Client: How does a binder grip a site where greasy methionine, isoleucine and valine side chains lie among charged ones? It has to cover the nonpolar surface without stranding a charge away from water. My target is a eukaryotic flagellar associated protein, possibly just one domain of it.

The target sequence: MVLLHMKRSELDQFLFETTVASTVDETTRQMAEVHNLRHRIERLKAEGEELAKHGPAKRPDQQGIDRYQEAPVEKGPNYAEDPTGRRTGNACDPEVAKVLVKTLEEAVAVAHKDQVAKKMPLTIKALQEAVDNVRGAVMICYPMGLPEWDPVRLGLEGSEDLAGTSYAADELPADVATLWFAGKQMAPEKKLSDYLGRHEKTKAVVKLQKKGQGAPSREPVVDQETQKAMMAFYYKKQEEQKALAEDEDDAYTNSSWANPKSLKSHFAGVQSVRLPK

The starting binder, a 72-residue miniprotein: SREELRELEQKQLLKILYLGRKLWENRRAKAEVRRSGGDSRELRRIERRISSYTRAVRKALAIYRRIQRAQQ

Consultant: Every structure and change in binding here is computed from a model of each variant's interface, not measured. The binder's first helix makes most of the starting contacts. Its Leu13, Ile16, Leu23 and Trp24 lie along the target's Lys102, Ile140, Met139 and Arg135, and its Gln10 hydrogen-bonds to target Glu106. From the second helix, Val57 and Tyr64 meet target Ile140 and Val99.

Client: Suppose the binder carried Leu17Phe/Leu61Phe. Would it become a poorer binder?

Consultant: Yes, a far poorer one by prediction. Leu17, on the first helix, nestles against target Thr103, Asn133 and Ala137, while Leu61, on the second, grazes target Val96, Val99 and Ile140. The mutant has no reliable placement on the target. The rings may be too bulky, but this pair cannot show which matters.

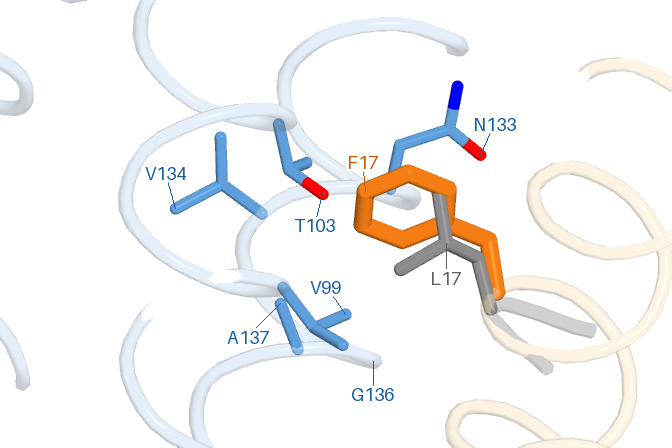
Leu17Phe overlaid on the earlier pose near target Thr103, Asn133 and Ala137, with the old side chain gray, the new one orange and target residues blue. In every panel, a dashed line is a polar contact in that particular model; the description keeps to bonds found in a majority of the models.

Client: Would it bind better or worse after Leu17Phe/Arg66Asn?

Consultant: Much worse, the prediction says, again without a dependable pose. Binder Arg66, on the second helix, has no lasting target contact to lose. Suspicion falls on the shared Leu17Phe, though neither mutant isolates it.

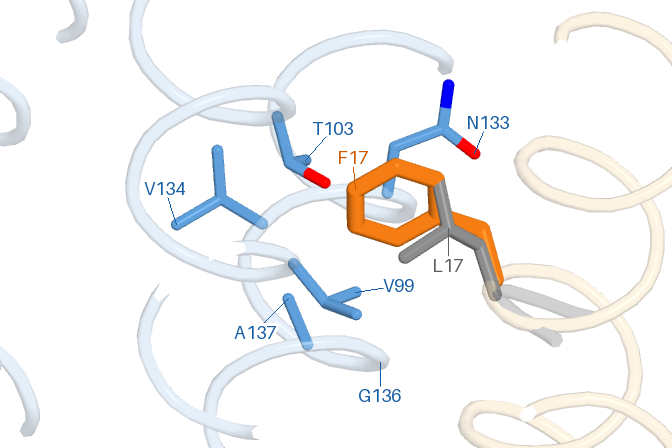
Leu17Phe from this pair, overlaid on the earlier pose beside target Val99, Thr103, Asn133 and Ala137.

Client: Is the Arg27Lys/Leu61Ile version better than the starting design?

Consultant: No, it is predicted to be far poorer. Arg27, on the first helix, rests on target Met139 and hydrogen-bonds to the backbone of target Pro143. Lysine keeps the charge but changes the reach and bonding geometry, while isoleucine moves a branch closer to the backbone at 61. Either might explain why the mutant cannot be placed with confidence.

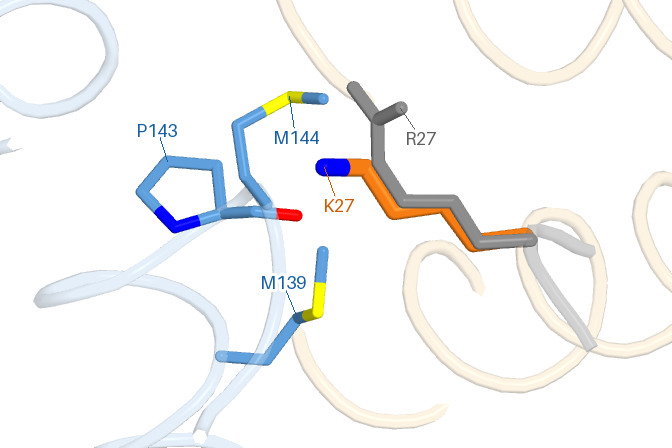
Arg27Lys overlaid on the earlier pose near target Met139, Pro143 and Met144.

Client: Suppose Gly20Glu were present. Would binding suffer?

Consultant: Yes, severely in the model, which finds no convincing pose. Gly20, on the first helix, lightly touches target Gly136, Met139 and Ile140. Glutamate probably forces both bulk and charge into a tight, largely nonpolar gap.

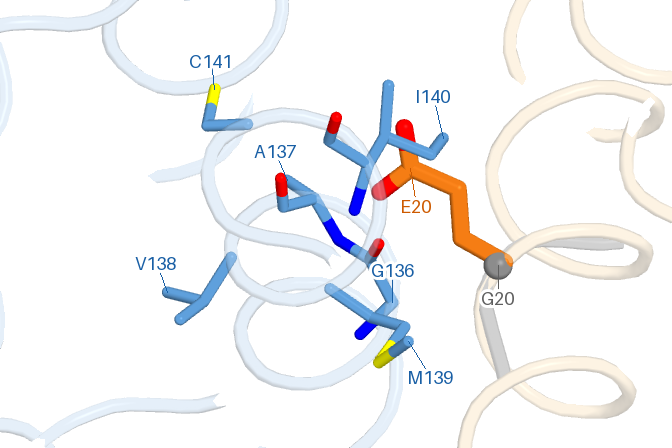
Gly20Glu overlaid on the earlier pose against target Gly136, Met139 and Ile140.

Client: Better or worse after Arg66Lys?

Consultant: Neither, predicted binding is similar. Neither positive side chain holds a steady target contact. The pose shifts and binder Glu9 gains a salt bridge to target Lys102, without evident net benefit. The starting sequence remains the working design.

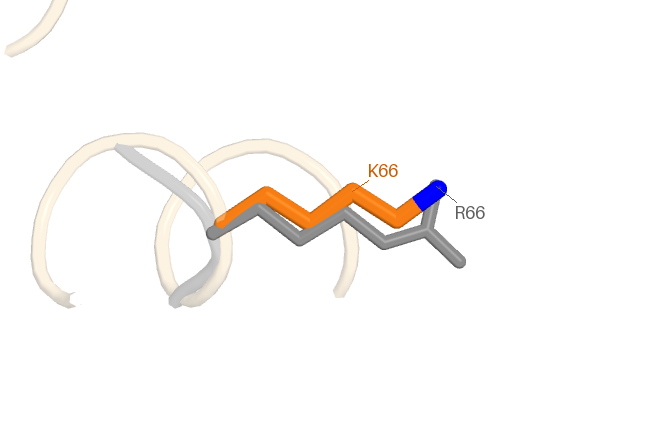
Arg66Lys, with no target residue close enough to be drawn.

Client: Is Leu17Phe alone better than the working design?

Consultant: No, it is computed to be far poorer, so this swap suffices to do the damage. Leucine's fit against target Thr103, Asn133 and Ala137 gives way to an uncertain pose. I infer that this spot accepts a branched aliphatic chain but lacks room for a rigid ring.

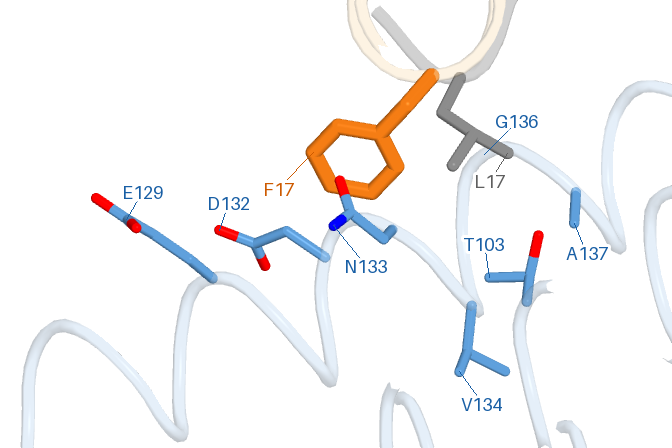
Leu17Phe alone, overlaid on the earlier pose among target Thr103, Asn133, Gly136 and Ala137.

Client: Suppose it carried Arg21Met/Thr54Leu. Would it be a poorer binder?

Consultant: No, a better one by prediction, and this becomes the working design. On the first helix, Arg21 lies against target Asp132; in the shifted pose, Met21 also covers target Arg135 and Gly136. A neutral, flexible chain may sit more comfortably beside Arg135 than another positive charge does. Position 54, on the second helix, makes no steady contact as either threonine or leucine here, but leucine may stabilize the helix. Neither swap can claim the gain alone.

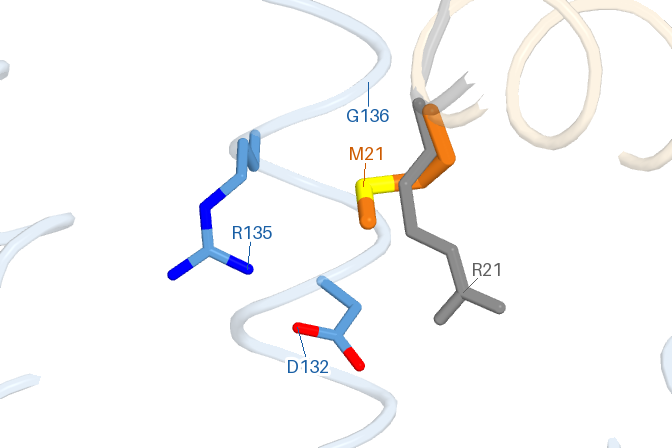
Arg21Met beside target Asp132, Arg135 and Gly136.

Client: Would it bind better or worse after Ile63Asn/Arg65Trp?

Consultant: Far worse, according to the model. Both sit on the second helix, where Arg65 brushes target Glu95 and Val96 and Ile63 has no regular target partner. The mutant lacks a trustworthy pose. Tryptophan removes a positive charge near an acid, and asparagine may weaken the binder's own helix, but their effects cannot be separated.

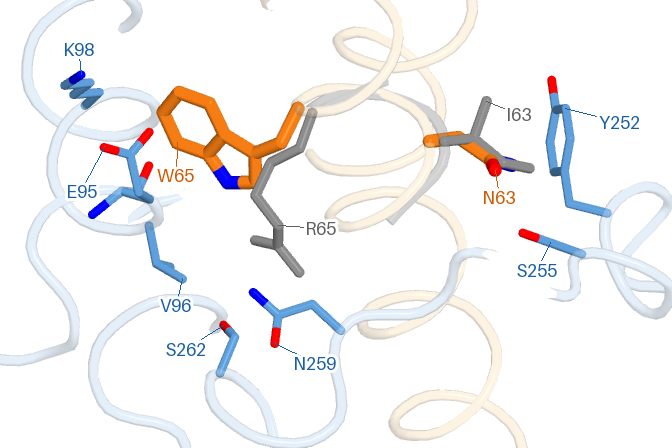
Ile63Asn/Arg65Trp overlaid on the earlier pose, with target residues including Glu95, Val96 and Tyr252.

Client: Is the Leu13Phe version an improvement on the working design?

Consultant: No, its predicted binding is poorer. Leu13 leans on target Lys102, while phenylalanine also reaches target Val99, Thr103 and Glu106. However, the pose shifts and binder Gln10 loses its hydrogen bond to Glu106. The broader contact apparently does not repay that disturbance, so leucine stays.

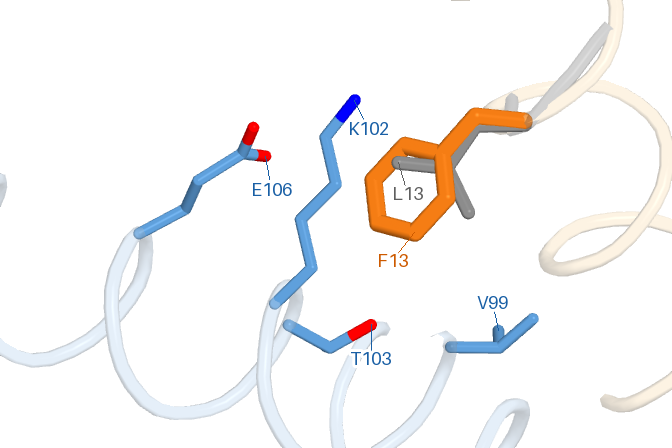
Leu13Phe against target Val99, Lys102, Thr103 and Glu106.

Client: Suppose Gln12Arg were present. Would binding weaken?

Consultant: Yes, the predicted loss is large. Gln12, on the first helix, only skims target Tyr252, and with arginine no clear pose emerges. Added length or charge could be unwelcome, but so faint a contact does not explain the result.

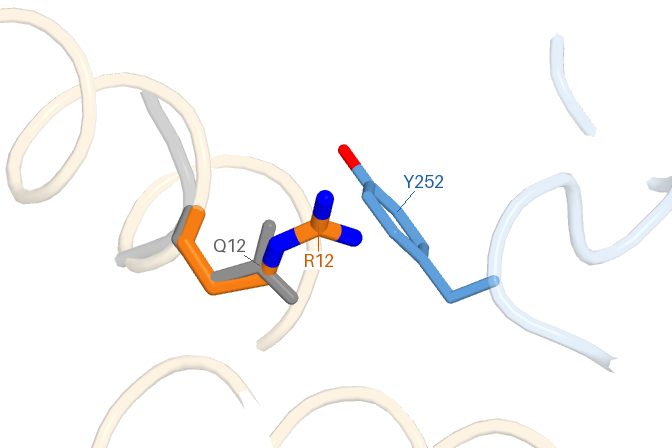
Gln12Arg overlaid on the earlier pose near target Tyr252.

Client: Better or worse after Leu14Met?

Consultant: Better, in the prediction, so Met14 joins the working design. Leucine at this first-helix position has no consistent target contact, whereas methionine just reaches target Glu106 as the pose shifts. A longer, unbranched chain may adapt better to the interface's edge, though that light touch is thin evidence.

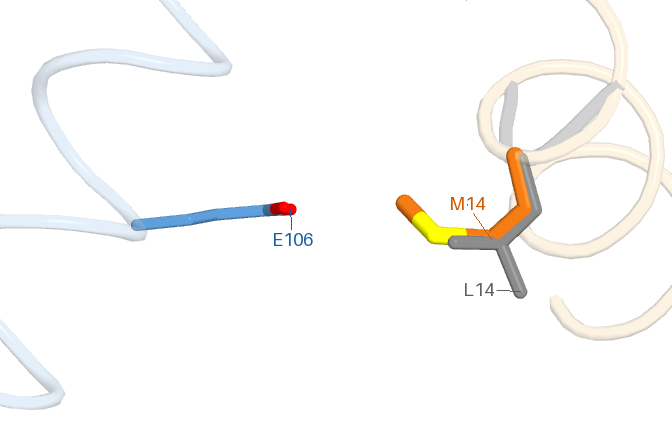
Leu14Met beside target Glu106.

Client: Is the Met14Val version better than that working design?

Consultant: No, it is expected to bind far more poorly. Methionine's brush with target Glu106 gives way to no reliable pose at all. Valine is short, branches right beside the backbone and favors helices less than leucine or methionine, which could explain why it fares worst of the three. Met14 stays.

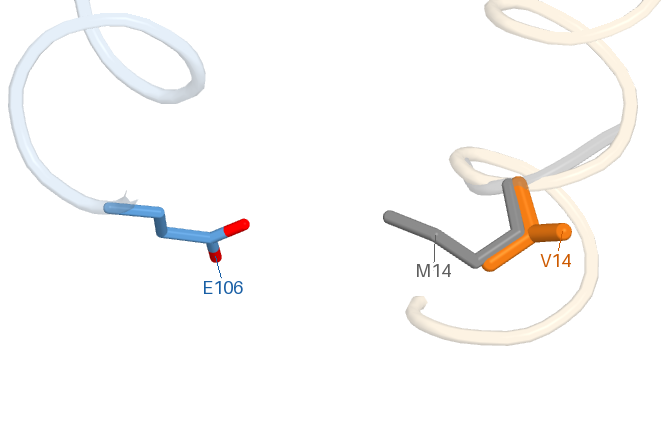
Met14Val overlaid on the earlier pose near target Glu106.

Client: Suppose it carried Lys11Ile/Ile63Ser. Would it be poorer?

Consultant: Yes, far poorer as modelled, with its placement uncertain. Neither Lys11 on the first helix nor Ile63 on the second steadily touches the target, so contacts offer no explanation. Both mutants that make position 63 polar fare badly, suggesting a role in the binder's own fold, but each carries a second swap.

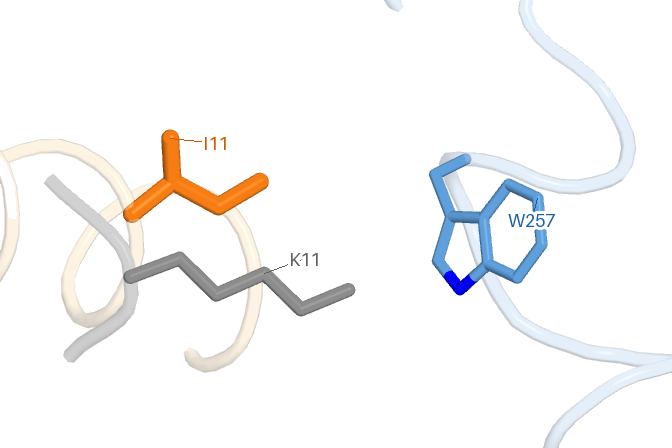
Lys11Ile overlaid on the earlier pose near target Trp257.

Client: Would it bind better or worse after Arg27Gln?

Consultant: Better, by prediction, and the swap is kept. In the working design, Arg27 lies against target Met139, Pro143 and Met144 and hydrogen-bonds to the Met144 backbone. The pose shifts with glutamine, which keeps Met139 and bonds to the Pro143 backbone. A shorter, neutral donor may suit this nonpolar patch. That fits the poor showing of the lysine mutant, although its second swap clouds the comparison.

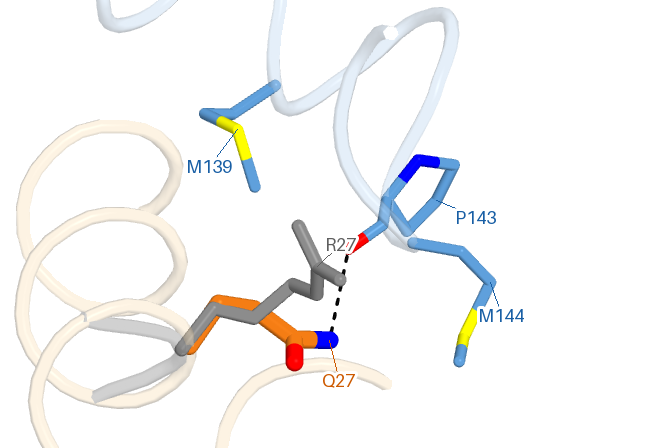
Arg27Gln beside target Met139, Pro143 and Met144.

Client: Which design comes out best overall?

Consultant: The one carrying Leu14Met/Arg21Met/Arg27Gln/Thr54Leu. It is predicted to bind far better than the start, with a confidently modelled interface.

Its sequence: SREELRELEQKQLMKILYLGMKLWENQRAKAEVRRSGGDSRELRRIERRISSYLRAVRKALAIYRRIQRAQQ

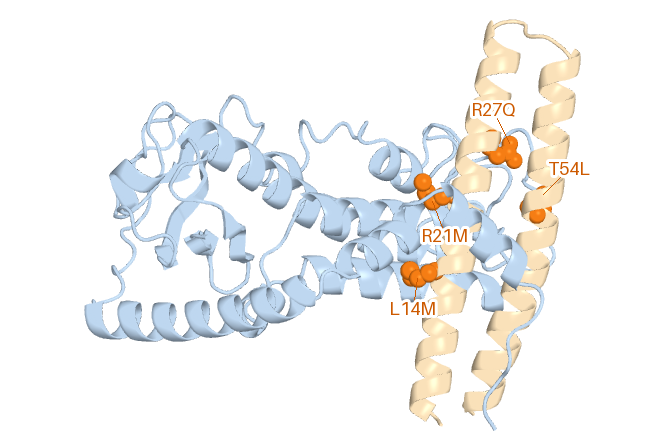
The whole final complex, with the target pale blue, the binder pale orange and side chains that differ from the start as orange spheres.

Client: So what does this target want from a binder?

Consultant: The predictions favor a closely fitted, mostly nonpolar helical face. Binder Ile16 and Val57 cover target Ile140, Leu23 and Trp24 cover target Met139, and Leu17 fits against target Thr103, Asn133 and Ala137. In the final model, binder Tyr18, Leu19 and Tyr53 gather around target Phe267, while binder Lys15, Leu54 and Tyr64 meet target His266, Pro143 and Val99, respectively. Most of these positions are never varied, so their case rests on contacts alone.

Among the swaps, the predictions favor leucine at binder positions 13 and 17, tiny glycine at 20, flexible methionine at 14, and Met21 together with Leu54. Neutral glutamines at 10 and 27 supply hydrogen bonds to target Glu106 and the Pro143 backbone. They disfavor phenylalanine at 13 or 17, glutamate at 20, arginine at 12, valine at 14 and, less certainly, a polar residue at 63. Fit appears to matter more here than how much of the target a side chain touches.